# Antibody Fv variants against an RNA-binding S4 domain-containing protein

The target is an RNA-binding S4 domain-containing protein from Bdellovibrionota.

Target sequence: MQDFIPPKPPKSFRIVLELNRSEKRLDAVLLAAIKAQSEDLNLREITRTQYKELFKDGKILIKGQRATPSSSVAKGVTYVDILGFKNK

Starting heavy (HC) and light (LC) chains, each numbered sequentially: VH: QVQLVQSGAEVKKPGSSVKVSCKASGGNFDLNLFSWVRQAPGQGLEYLGEVAVALGTTNYNKKFKGRVTITADKSTSTAYMELSSLRSEDTAVYYCARSNSLIIRTIPRSEYWGQGTMVTVSS VL: DVVMTQSPLSLPVTLGQPASISCRSSQSLLLSDGSNYLNWFQQRPGQSPRRLIYKASNRDSGVPDRFSGSGSGTDFTLKISRVEAEDVGVYYCMQDLADPWTFGQGTKLEIK

Co-folded model of the target and the binder:
Amino acid sequence: MQDFIPPKPPKSFRIVLELNRSEKRLDAVLLAAIKAQSEDLNLREITRTQYKELFKDGKILIKGQRATPSSSVAKGVTYVDILGFKNK
Amino acid sequence: QVQLVQSGAEVKKPGSSVKVSCKASGGNFDLNLFSWVRQAPGQGLEYLGEVAVALGTTNYNKKFKGRVTITADKSTSTAYMELSSLRSEDTAVYYCARSNSLIIRTIPRSEYWGQGTMVTVSS
Amino acid sequence: DVVMTQSPLSLPVTLGQPASISCRSSQSLLLSDGSNYLNWFQQRPGQSPRRLIYKASNRDSGVPDRFSGSGSGTDFTLKISRVEAEDVGVYYCMQDLADPWTFGQGTKLEIK
């Protein structure tokens, strides 16, 4: 059966990660995913500074909870929600 | 137009090392996973390990007890596998394979294989 | 290591007839994300391996629909609905759930 899909927060951008292996650092995995996607090209051009601010401001969520850069990411599917990014 | 071209066949003596290259063209090298698989003559497939280029992470089959080192060079779009302390049992065709390191959207999964590199270990 | 056991190891088949290959794993390949981490590969004579099926039942890009995968947990099957001459080769199942990733022994498919 399909795993539970967490509710998507309003006005968020959802990245669905699918990993062949668990990884120790969410920030590395998520940045690679942001650079690989083509759905939001402004997000793809995020700077390192802007990216760090998303974590600092609690705008990166997994299952509705604030994620940290050092969070591990499990093998398989993980839903990551990014709140309120606009390329300024 | 994605291609993987591996370095040529090698004949090696026991106790030495071999480094096989896998040059990628097309696509985005940084977003790829490079895996290495070998096949002894007349036998099946055996996984050696992988590198996820963008993540900088590696994973190795523990059977080889640290004899395998897998690297990637972004500047040349080339993945490498080095096998040290060679034994006659390491005689095999070595394949590299290139796939998406992350599956994010509806982009179809893809996997491309090099042509294989014969490594012969003999006295 | 997870042991992958294929049967049969040799599969002569009449052109145009169906073929079926079984793969059994020594532990469940079902992960909590609901996916079975079981792949099928084809290796034609003199060629590199090619992935046909990932996650037990999904065809890889460019794979003909006469190939289908099924099964869950420890028992998996690759089916070819109508064997063509180009299907000659060795077929491997492979698990990518547990380290190290392991292959079955292979099933050699031949036209009789």
């Amino acid at each position: 059966m399909q795993d539970f899909i967490p509710p998507k927060p309003p006005k968020s951008f959802r990245i669905v990660l699918e990993l062949n292996r668990s990884e120790k650092r969410l920030d590395a995995v998520l940045l690679a995913a942001i650079k690989a996607q083509s759905e939001d090209l402004n997000l793809r051009e995020i700077t390192r500074t802007q990216y760090k601010e998303l974590f600092k401001d609690g705008k990166i969520l997994i299952k509705g909870q604030r994620a940290t850069p050092s969070s591990s990411v499990a093998k398989g599917v993980t839903y990551v929600d990014i709140l309120g990014f606009k390329n300024k | 137009q994605v291609q993987l071209v591996q370095s040529g066949a090698e004949v090696k003596k026991p106790g030495s090392s071999v480094k096989v290259s896998c040059k990628a063209s097309g696509g985005n090298f940084d977003l790829n996973l490079f895996s290495w698989v070998r096949q002894a003559p007349g036998q099946g497939l055996e996984y050696l390990g992988e590198v996820a280029v963008a993540l900088g992470t590696t994973n190795y089959n523990k059977k080889f007890k640290g004899r395998v080192t897998i690297t990637a060079d972004k500047s040349t779009s080339t993945a490498y596998m080095e096998l040290s302390s060679l034994r006659s049992e390491d005689t095999a065709v070595y394949y590299c394979a290139r796939s998406n390191s992350l599956i994010i959207r509806t982009i179809p999964r893809s996997e491309y294989w090099g042509q294989g590199t014969m490594v012969t270990v003999s006295s | 290591d997870v042991v992958m056991t294929q049967s049969p190891l040799s599969l002569p088949v009449t052109l145009g007839q169906p073929a079926s290959i079984s793969c059994r794993s020594s532990q469940s390949l079902l992960l909590s994300d609901g996916s079975n981490y079981l792949n099928w590969f084809q290796q034609r004579p003199g060629q590199s391996p090619r992935r046909l099926i990932y996650k037990a039942s999904n065809r890889d890009s460019g794979v003909p629909d006469r190939f289908s995968g099924s099964g869950s947990g420890t028992d998996f099957t690759l089916k070819i609905s109508r064997v063509e001459a180009e299907d000659v080769g060795v077929y491997y199942c492979m698990q990518d759930l547990a380290d190290p990733w392991t292959f079955g022994q292979g099933t050699k498919l031949e036209i009789k």

All structures and binding effects described here are predicted by computation rather than measured in a laboratory.

## The target loops at K75 and E23

The first variant substitutes L to N at LC position 31, in CDR-L1, where leucine rests against target K75. It outperforms the starting design in silico and becomes the parent. The asparagine hydrogen-bonds to the K75 backbone, suggesting that an amide suits this polar loop better than a hydrocarbon. HC CDR-H3 also gains contacts with target L17, N20 and E39 while losing L19.

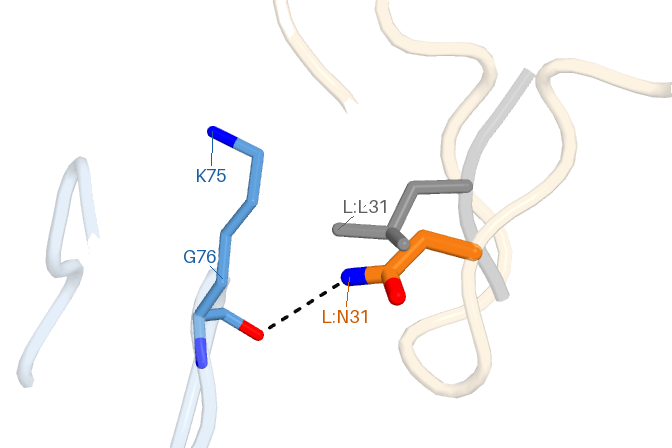
L to N at LC position 31 beside target K75 and G76, with the old side chain gray, the new one orange and target residues blue. Here and below, any dashes link polar atoms that lie close in one sampled model; the text counts only contacts that most of the models share.

T to R at HC position 57, in CDR-H2, replaces a threonine hydrogen-bonded to target E23. The substitution is predicted to boost binding and is carried forward. Arginine forms a salt bridge with E23 and lies against both it and target R21. The ion pair and packing apparently outweigh the nearby like charge of R21.

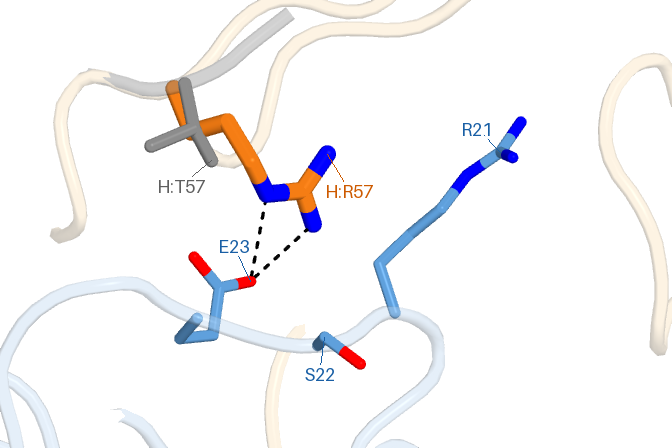
T to R at HC position 57, with target R21, S22 and E23.

## CDR-H3 and its surroundings

HC T106 lies against target E39. With T to D at position 106, the calculation shows no clear preference, and the parent stays. Aspartate contacts target Q37 and S38 instead and hydrogen-bonds to the S38 backbone, seemingly an even trade.

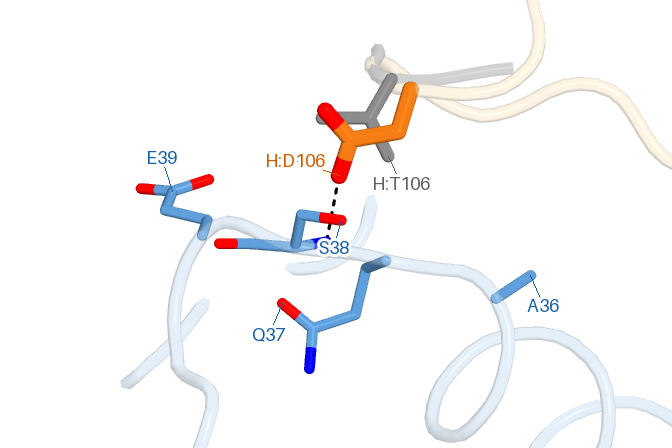
T to D at HC position 106, with target A36 through E39.

I to G at HC position 107 removes a side chain that only grazes target A36. This variant underperforms the parent in silico. Glycine makes no lasting contact, and HC L102 and I103 lose their packing against target A32 and E18, respectively. Isoleucine may support a loop shape that flexible glycine cannot hold.

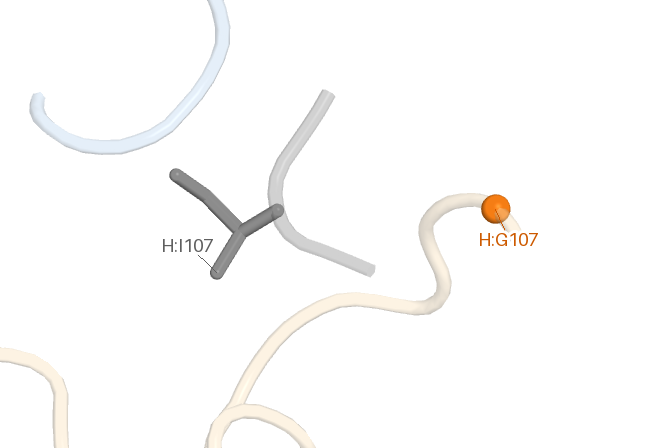
I to G at HC position 107, with the parent overlaid on the new pose and no target residue near enough to draw.

Another variant substitutes T to V at HC position 106, again altering the contact with target E39. The calculation disfavors it. Valine finds no steady partner, HC I104 leaves target L17 and Q37, and HC R105 switches its salt bridge from target E39 to E18. Because valine resembles threonine in shape and aspartate is tolerated, polarity probably matters here.

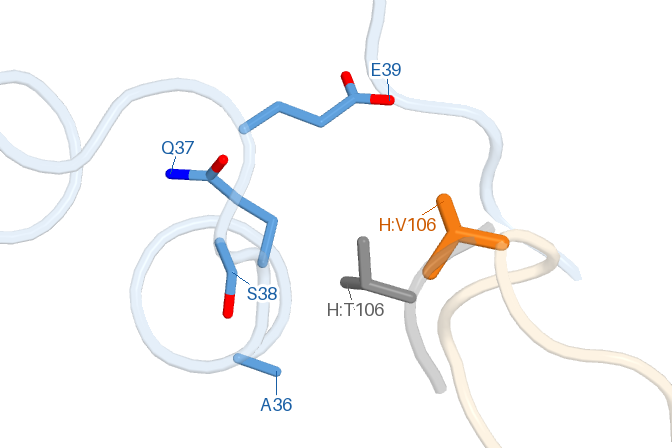
T to V at HC position 106, with target A36 through E39.

Two HC substitutions come together: D to L at position 30, in CDR-H1, and N to D at position 100. The aspartate has no stable target contact, and the asparagine brushes target N20. The pair is predicted to diminish binding. Neither new residue engages the target, while HC I104 and T106 lose packing with target L17 and E39. The contacts do not reveal which substitution is responsible.

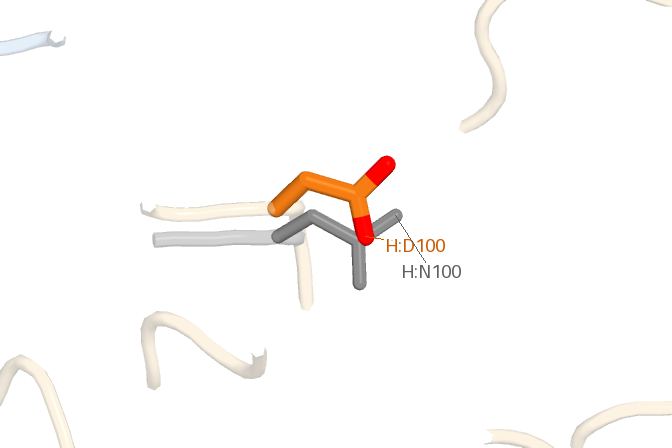
N to D at HC position 100, with no target residue near enough to draw.

## CDR-L3 opposite target R21 and K75

D to Y at LC position 99 replaces a salt-bridge partner of target R21. In silico, the variant underperforms the parent. Tyrosine lies against R21 but cannot pair with its charge, and the bridge from HC E50 to R21 also disappears. Aromatic packing seems a poor replacement for these ion pairs.

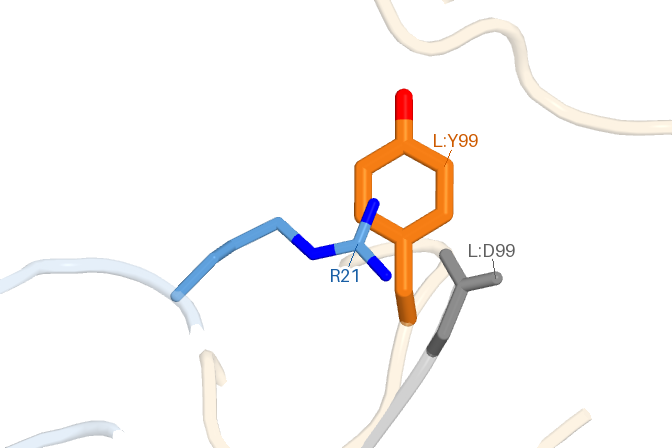
D to Y at LC position 99, with target R21.

LC D96 hydrogen-bonds to target K75 through its own backbone. Substituting D to T at position 96 leaves predicted binding about the same, and the parent is retained. Threonine keeps the bond, which plausibly depends little on the side chain.

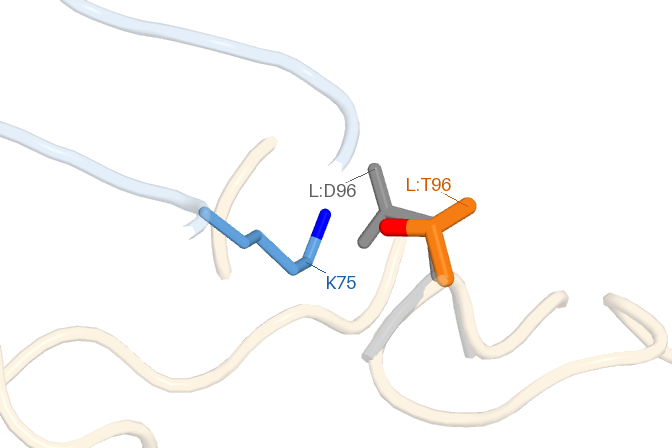
D to T at LC position 96, with target K75.

## The charged residues of CDR-H2 and CDR-H3

R to G at HC position 57 removes the side chain that lies along target R21 and pairs with E23. The calculation strongly disfavors this variant. Glycine scarcely reaches R21, and HC L31 and LC W101 lose packing with target A36 and N20. Loss of arginine's charge and reach is the likely cause, perhaps compounded by a looser backbone.

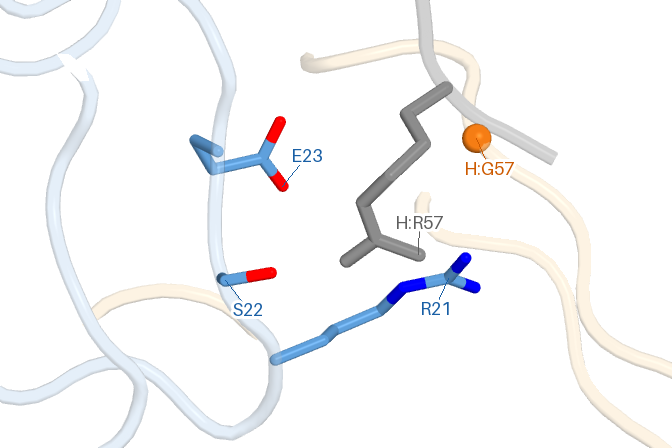
R to G at HC position 57, with target R21, S22 and E23.

R to K at HC position 105 alters the residue that forms a salt bridge with target E39. The variant matches the parent in silico and is not adopted. Lysine preserves the bridge and packs against E39, so either positive side chain appears adequate.

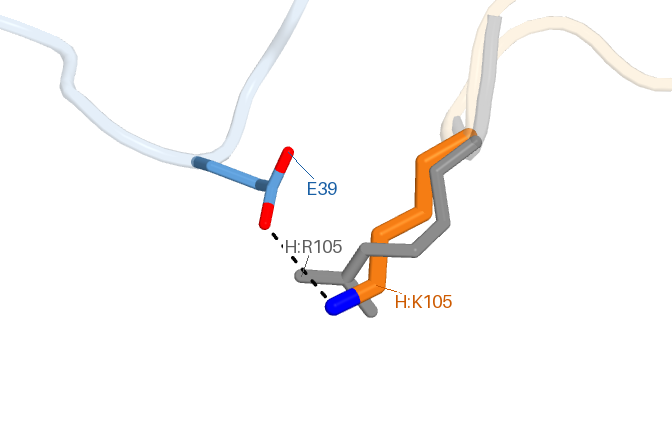
R to K at HC position 105, with target E39.

HC E50 forms a salt bridge with target R21. Substituting E to W at position 50 is predicted to diminish binding sharply. Tryptophan presses against target N20 and R21, and the pose shifts, costing HC L55, N59 and L102 their packing with target E23, R21 and A32, respectively. The bulky neutral ring probably crowds the site as well as removing an ion pair.

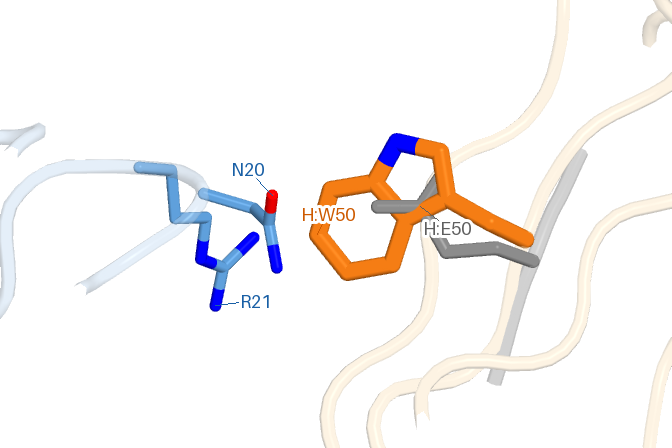
E to W at HC position 50, with target N20 and R21 and the parent overlaid on the new pose.

## Target L17 to E23 and the adjacent helix

One variant combines I to V at HC position 103 with D to G at LC position 33. The isoleucine packs against target E18 and shares a main-chain hydrogen bond with it, while the aspartate bonds to the backbone of target V77. The combination is disfavored by the calculation. Valine keeps the main-chain bond but loses the packing, and glycine merely skims target D3. The bond from LC N31 to target K75 and the bridge from HC R105 to target E39 also vanish. Either substitution could contribute.

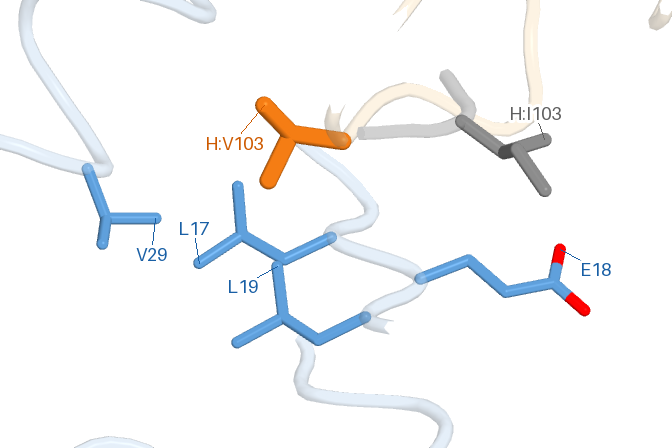
I to V at HC position 103, with target L17, E18, L19 and V29.

The next variant pairs R to Q at HC position 57 with T to Y at HC position 106. In the parent, the arginine engages target R21 and E23, and the threonine touches target E39. The variant underperforms by a wide margin in silico. Glutamine hardly meets E23, whereas tyrosine maintains contact with E39. The lost salt bridge is a plausible cause, consistent with the glycine variant at HC position 57, although a cost from tyrosine cannot be excluded.

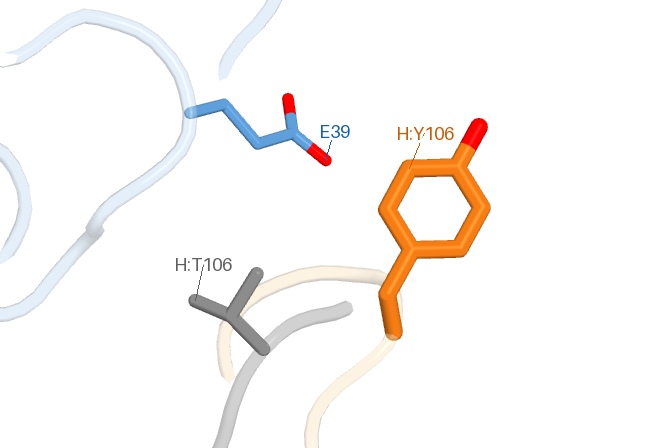
T to Y at HC position 106, with target E39 and the parent overlaid on the new pose.

N to D at HC position 59 accompanies L to V at HC position 102, replacing residues that rest on target R21 and A32, respectively. Predicted binding is essentially unchanged, so the parent stands. Aspartate adds a salt bridge to R21, and valine contacts target V29, A32 and A33. These gains may be offset by HC I104 leaving target L17 and A36 and HC R105 losing its bridge to target E39.

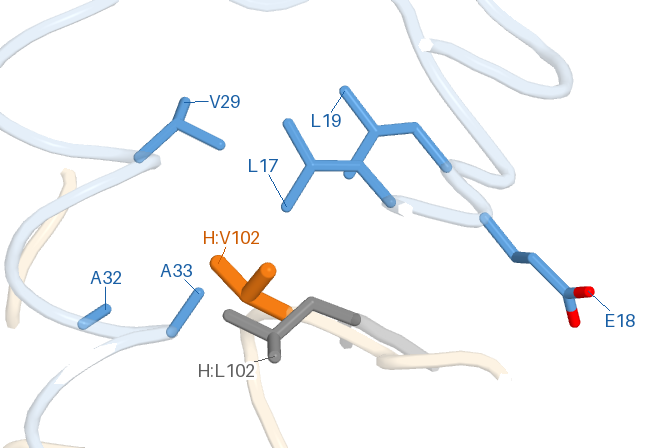
L to V at HC position 102, with target L17 through L19, V29, A32 and A33.

L to F at HC position 102 is combined with W to Y at LC position 101. The leucine sits against target A32, and the tryptophan against target N20 and R21. The calculation favors this variant, which becomes the parent. Phenylalanine spans target L17 on the strand and A32, A33 and A36 on the helix, where small alanines plausibly leave room for a ring. Tyrosine stays against R21 and adds a hydrogen bond to it. HC E50 and R57 gain hydrogen bonds to N20, while LC D33 loses its bond to target V77. Neither substitution can be credited alone.

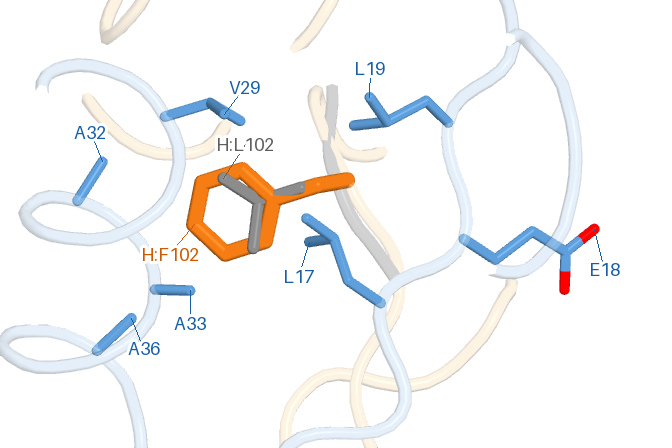
L to F at HC position 102, with target L17 through L19, V29, A32, A33 and A36.

## The interface as a whole

The best design carries T to R at HC position 57, L to F at HC position 102, L to N at LC position 31 and W to Y at LC position 101. It far outperforms the starting design in silico, and its interface is predicted with confidence.

Final sequences: VH: QVQLVQSGAEVKKPGSSVKVSCKASGGNFDLNLFSWVRQAPGQGLEYLGEVAVALGRTNYNKKFKGRVTITADKSTSTAYMELSSLRSEDTAVYYCARSNSFIIRTIPRSEYWGQGTMVTVSS VL: DVVMTQSPLSLPVTLGQPASISCRSSQSLLNSDGSNYLNWFQQRPGQSPRRLIYKASNRDSGVPDRFSGSGSGTDFTLKISRVEAEDVGVYYCMQDLADPYTFGQGTKLEIK

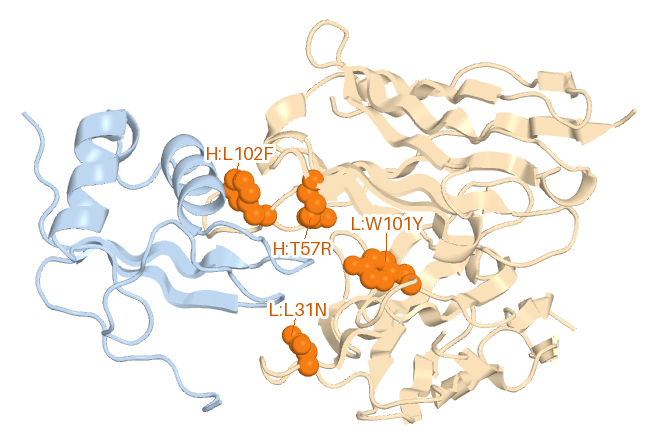
The final complex, with the target pale blue, the binder pale orange and side chains that differ from the start as orange spheres.

Around target N20 to E23, the predictions favor complementary charges: acidic HC E50 and LC D99 for target R21, and long, positive HC R57 for target E23. At the target K75 backbone, they favor a small hydrogen-bonding residue, LC N31, over leucine.

Across target L17 and the alanine-rich helix face, the favored design places hydrophobic HC F102, I104 and I107, with HC I103 paired to the strand at target E18. Support for the phenylalanine comes only together with LC Y101, which hydrogen-bonds to target R21. Near target S38 and E39, arginine or lysine serves at HC position 105, and threonine or aspartate at HC position 106. LC position 96, which acts through its backbone, also accepts either aspartate or threonine.

The predictions argue against replacing the acidic partners of target R21 with aromatics, shortening HC R57 to a neutral residue, and placing valine at HC position 106 or glycine at HC position 107.